# A helical minibinder against GreA

The starting design is a three-helix minibinder that lays its third helix across the bacterial transcription elongation factor GreA, while its other helices help surround a target loop.

Starting design: SDEERREYEKEAMELHEAIFDKDGEDVDDDAMEELENYMKGLDDNELYELIEIFRWQLAEAEQ

Target: MTNQTVYLTPEGQQGLEEQLSQLMIQRREITKRIQEEREFGAFAEGGDFDEAKNELAFVEGRIRSIQQQLRNAVVVKEHTTRMVGLGSHVVVKRSDGSEGTYTIVGSPEANPREGRISNESPIGHALVGKGVGDEVSVEVPAGTLSLTVLEIT

Along helix 3, the binder's Asn45 and Glu46 meet the target's Pro112 and Pro122, Glu49 hydrogen-bonds to Ser121 and the Ile123 backbone, and Ile53 rests on Ile123, Val140 and Leu145. Helix 1 reaches the target's Arg113 and Ala142, and helix 2 its Pro141. Residues numbered above 63 are always GreA's; lower numbers are the binder's unless stated otherwise.

Every structure and binding outcome here is predicted from a modeled interface, not measured. Each trial alters the baseline, the best design so far.

## The Ala142 loop and the span of helix 3

Is p.Asp23Arg + p.Phe54Tyr + p.Ala59Lys + p.Glu62Arg likely to harm binding?

Result: No, it likely helps, and becomes the baseline. Tyr54 keeps phenylalanine's contact with Ala142, adds Val140 and hydrogen-bonds to the Ala142 backbone, as does Arg23 from helix 1. Lys59 grazes Asp96, and Arg62 finds no partner. The new bonds may contribute, but no change is tested alone.

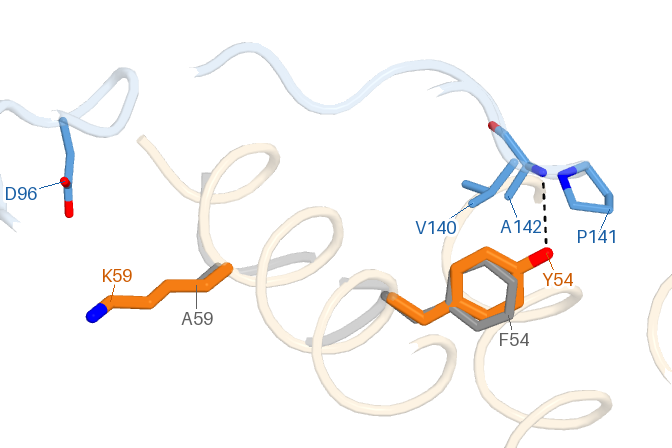
Changes p.Phe54Tyr and p.Ala59Lys near Asp96, Val140 and Ala142, with old side chains gray, new ones orange and target residues blue. These views use one predicted model apiece and draw its polar contacts as dashes; some don't hold up in repeat predictions, and the text doesn't count them.

True or false: p.Tyr38Arg + p.Glu46Ala + p.Glu49Gln + p.Leu50Trp would outperform the baseline.

Result: False, it is predicted to fall far short. Arg38 in helix 2 hardly reaches Pro141, where tyrosine's ring rested, and Ala46 loses Ser121. Gln49 preserves glutamate's hydrogen bonds and Trp50 adds Pro141, but Asn45 and Tyr54 lose their bonds to the target backbone. The losses apparently outweigh the added packing.

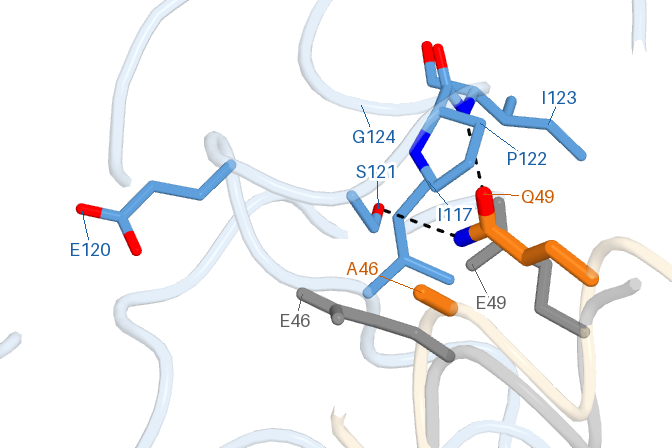
Changes p.Glu49Gln and p.Glu46Ala beside Ser121, Pro122 and Ile123.

Is p.Tyr8Glu + p.Tyr48Trp a good idea or a bad one for binding?

Result: Neither, really. Predicted binding holds steady, and the baseline stays. Glu8 in helix 1 replaces a hydrogen bond to Arg113 with a salt bridge, while Trp48 covers Pro112 and Arg113 as tyrosine did. Both seem to be comparable trades.

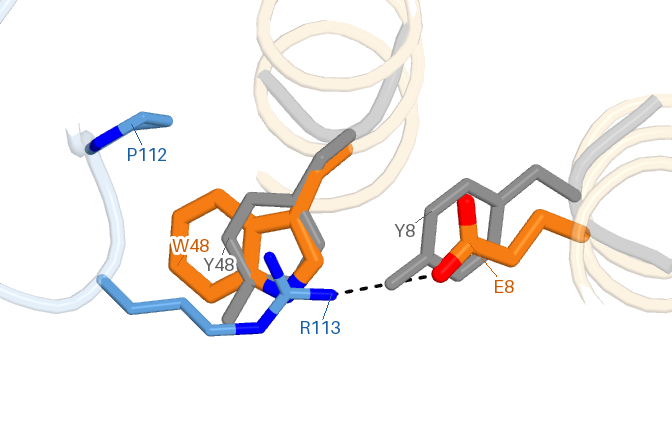
Changes p.Tyr48Trp and p.Tyr8Glu beside Pro112 and Arg113.

Does p.Trp56Ile reduce affinity for the target?

Result: No, predicted affinity increases, and Ile56 joins the baseline. Late in helix 3, it touches Arg94, Asp96 and Leu145, just as tryptophan did. Glu60 now packs against Ser95 and Asp96, and Gln63 hydrogen-bonds to the Asp96 backbone. The smaller side chain may let this end settle closer.

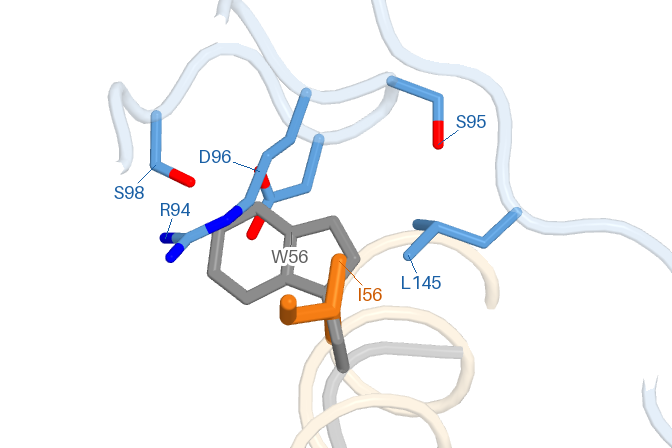
Change p.Trp56Ile among Arg94, Asp96 and Leu145.

## The Pro122 surface and its surroundings

Which better describes p.Ile19Leu + p.Leu42Phe + p.Asn45Ile + p.Glu46Lys: a stronger binder than the baseline, or a weaker one?

Result: A much weaker one, by prediction. Ile45 still meets Ala110 and Pro112, but its hydrocarbon side chain cannot make asparagine's hydrogen bond. Lys46 leaves Ser121 and Pro122, merely brushing Glu120. Leu19 loosens on Ala142, and Phe42, in a loop, loses leucine's faint contact with Pro122. These losses probably add up.

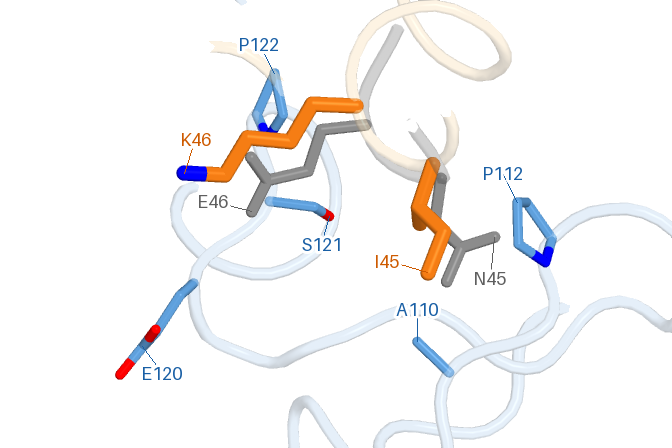
Changes p.Asn45Ile and p.Glu46Lys near Ala110, Pro112 and Pro122.

Is p.Tyr8Gly + p.Ile19Thr + p.Tyr38Phe + p.Glu46Arg likely to harm binding?

Result: Yes, the predicted harm is large. Gly8 has no side chain to offer Arg113, Phe38 loses Val140, and Arg46 keeps Pro122 without Ser121. Thr19 still touches Ala142, but His16 and Tyr54 let go of it. The damage is too scattered to assign.

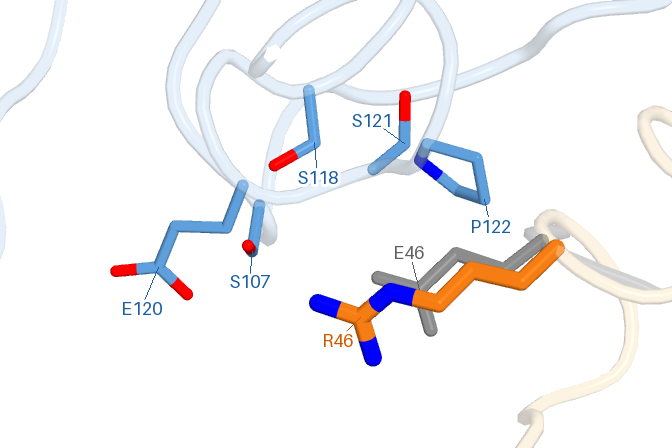
Change p.Glu46Arg near Glu120, Ser121 and Pro122.

True or false: p.His16Phe + p.Glu46Met would outperform the baseline.

Result: False, it is expected to underperform. Phe16 in helix 1 retains Pro141 and Ala142, and Met46 adds Glu120 to glutamate's partners. However, Ile19 loses Ala142, while Tyr54 leaves Val140 and moves its hydrogen bond to Pro141. That rearrangement, or the missing charge at 46, could be responsible.

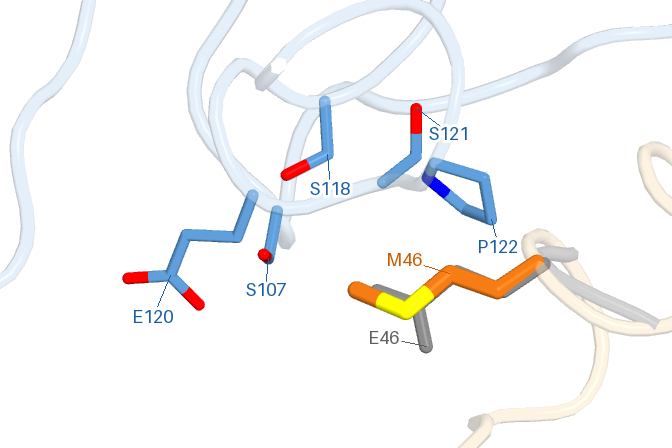
Change p.Glu46Met beside Glu120, Ser121 and Pro122.

## The hydrophobic patch and the Asp96 loop

Is p.Ile53Leu a good idea or a bad one for binding?

Result: A bad idea; predicted binding drops. Leucine keeps Ile123 and Leu145 but misses Val140, and Gln63 loses its hydrogen bond. These side chains are isomers, so shape seems to matter: isoleucine, branching nearer the backbone, appears to fit this patch better.

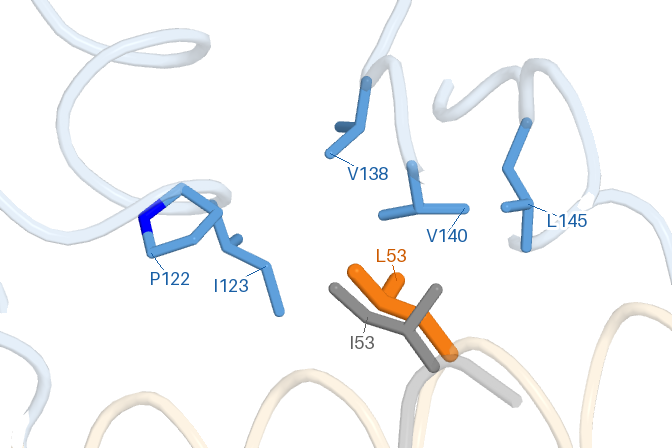
Change p.Ile53Leu among Ile123, Val140 and Leu145.

Does p.Glu46Leu + p.Glu60Lys reduce affinity?

Result: Yes, modeled affinity decreases. Leu46 holds Ser121 but loses Pro122. Lys60 still lies against Ser95 and Asp96, without glutamate's hydrogen bond to Ser95. A positive charge near Asp96 sounds attractive, but any benefit appears insufficient here.

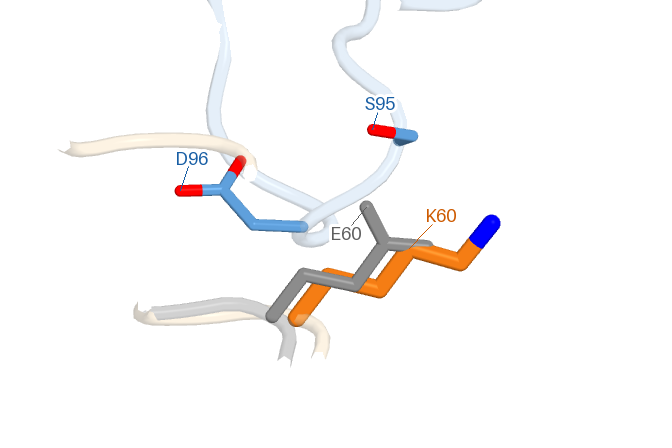
Change p.Glu60Lys beside Ser95 and Asp96.

Which better describes p.Tyr54Ala + p.Gln63Arg: a stronger binder or a weaker one?

Result: A far weaker one, as computed. Alanine cannot reach Val140 or Ala142 as the ring did, and nearby His16 and Tyr38 also shed contacts. Terminal Arg63 gives up the Asp96 backbone bond, which Glu60 takes over. That compensation makes the missing ring the likelier cause.

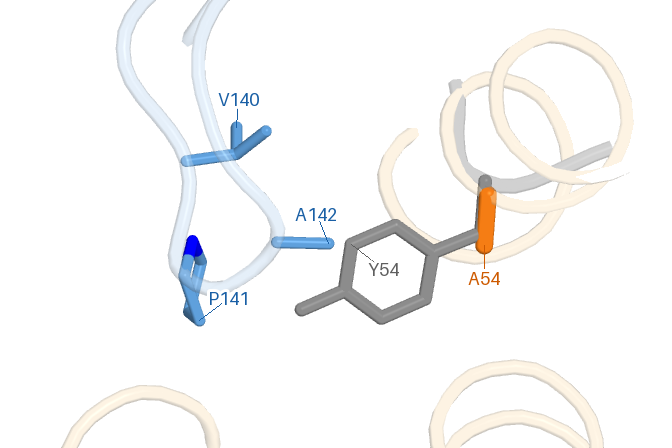
Change p.Tyr54Ala facing Val140, Pro141 and Ala142.

## The turn from Val140 to Leu145

Is p.Leu35Asn + p.Gln57Leu likely to harm binding?

Result: No, it is likely beneficial, and both changes enter the baseline. Gln57 only skimmed this turn, whereas Leu57 sits against Ala142, Gly143 and Leu145, a nonpolar surface suited to it. Asn35 in helix 2 retains Pro141. Leu57 plausibly drives the gain, which comes even though Tyr54 loses its hydrogen bond.

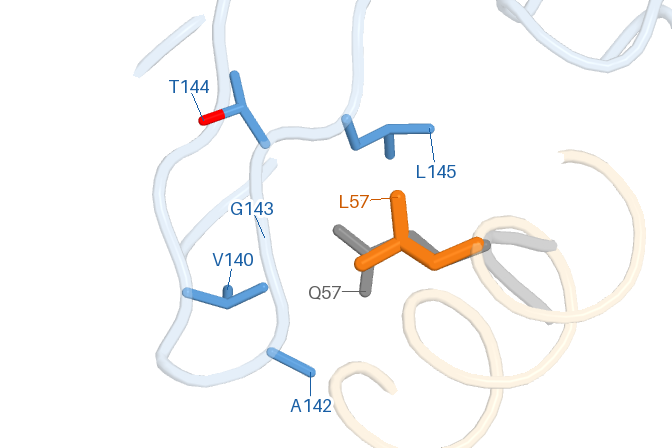
Change p.Gln57Leu beside Ala142, Gly143 and Leu145.

True or false: p.Glu4Ala + p.Arg23Ile + p.Asn45Glu + p.Leu57Met would outperform the baseline.

Result: False, it is predicted to do far worse. Met57 keeps leucine's partners and adds Val140, while Ala4 and Ile23 lose only glancing contacts with Arg113 and Ala142. Glu45 keeps Pro112 but loses Ala110 entirely. It is a reasonable suspect, since a carboxylate cannot donate a hydrogen bond as asparagine's amide can.

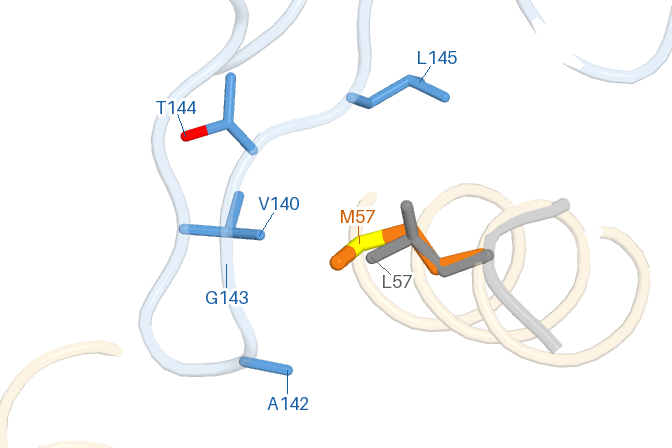
Change p.Leu57Met near Val140, Ala142 and Leu145.

Is p.Glu34Ala + p.Glu49Lys a good idea or a bad one for binding?

Result: A bad idea; predicted binding drops sharply. Ala34 in helix 2 scarcely meets Pro141. Lys49 turns toward Pro112 and Ile117, abandoning Ser121 and the Ile123 backbone. That site probably wants a hydrogen-bond acceptor, which lysine's charged amine is not.

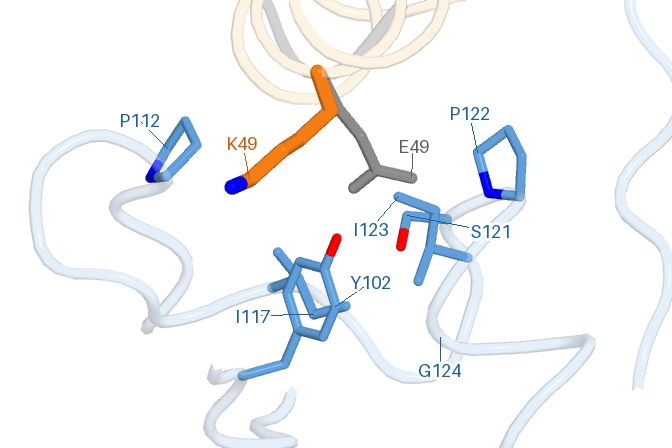
Change p.Glu49Lys among Pro112, Ile117, Ser121 and Ile123.

Does p.Glu4Asp + p.Leu57Gly reduce affinity?

Result: Yes, affinity is expected to decrease. Asp4 forfeits only a marginal contact with Arg113, but Gly57 loses all of leucine's packing on the turn. Glycine also tends to destabilize helices, so position 57 is the likelier source.

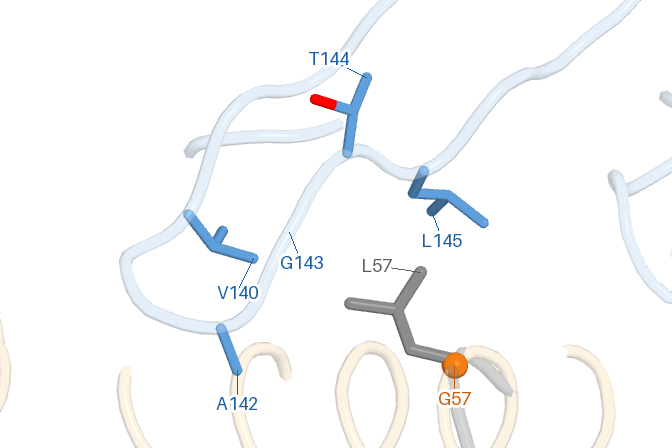
Change p.Leu57Gly facing Ala142, Gly143 and Leu145.

## Around Ser121 and Ile123

Which better describes p.Ile19Met + p.Arg23Glu + p.Glu46His + p.Glu49Met: a stronger binder or a weaker one?

Result: A much weaker one in the model, and it docks differently. Met19 and Glu23 lose Ala142. His46 now meets the target's Lys32 and Gln35, and Met49 the target's Thr31, Ile34 and Gln35. Removing both glutamates may leave too little holding the original site.

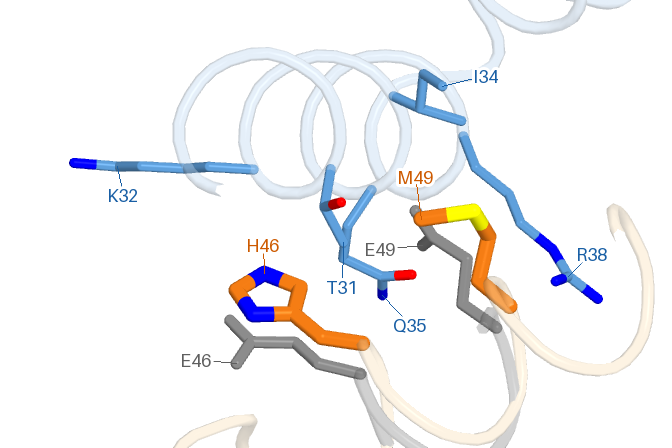
Changes p.Glu49Met and p.Glu46His near the target's Thr31, Lys32, Ile34 and Gln35, with the old binder laid onto the new pose.

Is p.His16Gly + p.Arg23Lys + p.Tyr38Lys + p.Glu49Lys likely to harm binding?

Result: Yes, likely severely. No reliable binding arrangement emerges, so new contacts cannot be read. The variant removes the His16 and Tyr38 rings from around Pro141, along with the acceptor at 49, and any of these could contribute.

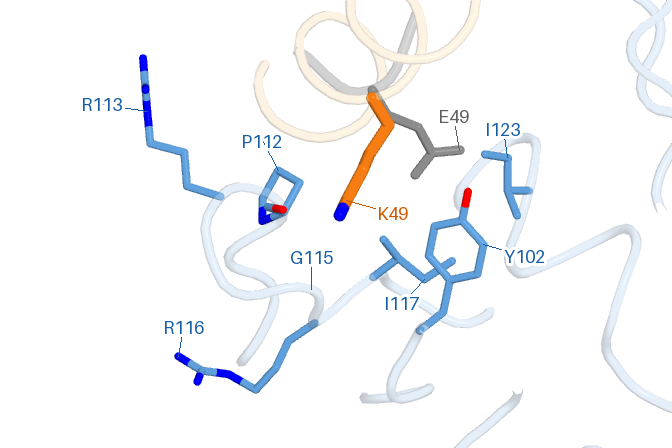
Change p.Glu49Lys near Pro112, Ile117 and Ile123, with the variant laid onto the earlier design's pose.

True or false: p.Tyr38Leu + p.Glu49Arg + p.Ile53Ala + p.Lys59Leu would outperform the baseline.

Result: False, it is predicted to lag far behind, and its placement is again uncertain. The replaced residues supplied the hydrogen bonds to Ser121 and Ile123, plus packing on Val140, Pro141, Leu145 and Asp96. Disturbing polar and hydrophobic contacts together may be too much.

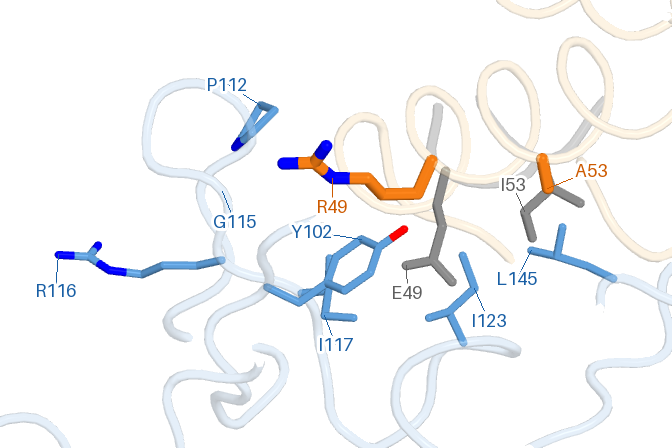
Changes p.Glu49Arg and p.Ile53Ala near Ile117, Ile123 and Leu145.

Is p.Glu4Gly + p.Asn35His + p.Ile53Ala + p.Tyr54Leu a good idea or a bad one for binding?

Result: A bad idea; computed binding drops. His35 keeps Pro141, and Gly4 loses a faint touch on Arg113. Ala53 only grazes Leu145, Leu54 hardly reaches Val140 and Ala142, and Glu49 slips off Ile123. Smaller side chains seem to underfill the center of the interface.

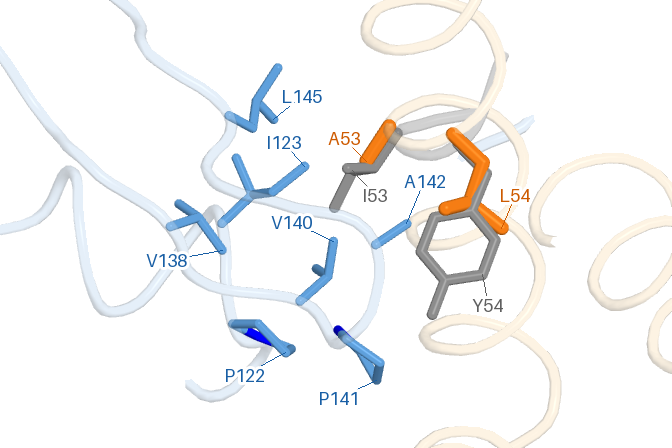
Changes p.Ile53Ala and p.Tyr54Leu near Ile123, Val140, Ala142 and Leu145.

## What GreA wants from a binder

The best design carries p.Asp23Arg + p.Leu35Asn + p.Phe54Tyr + p.Trp56Ile + p.Gln57Leu + p.Ala59Lys + p.Glu62Arg. It is predicted to bind far better than the start, with a confidently modeled interface.

Final design: SDEERREYEKEAMELHEAIFDKRGEDVDDDAMEENENYMKGLDDNELYELIEIYRILLKEARQ

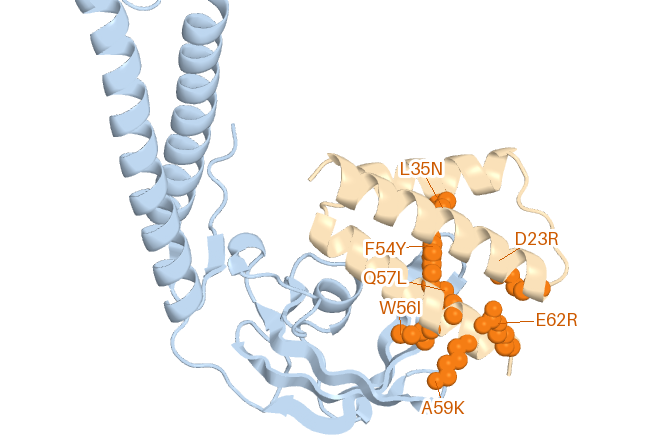
The final complex, with the target pale blue, the binder pale orange and side chains that differ from the start as orange spheres.

The predictions favor a well-fitted hydrophobic face on helix 3: Ile53 on Ile123, Val140 and Leu145, a ring at 54, isoleucine rather than tryptophan at 56, and leucine at 57. Only the preferences at 53 and 56 rest on single changes.

Around that face, they favor Asn45 bonding to the Ala110 backbone, Glu46 against Ser121 and Pro122, Glu49 bonding to Ser121 and Ile123, and Glu60 at Ser95. His16, Ile19 and Tyr38 enclose the Pro141 and Ala142 loop. The Arg113 edge appears more tolerant, accepting Glu8 and Trp48 together.

The predictions argue against positive or hydrophobic replacements at 46 and 49, losing the amide at 45, swapping Ile53 for leucine, and cutting 53, 54 or 57 down to tiny residues.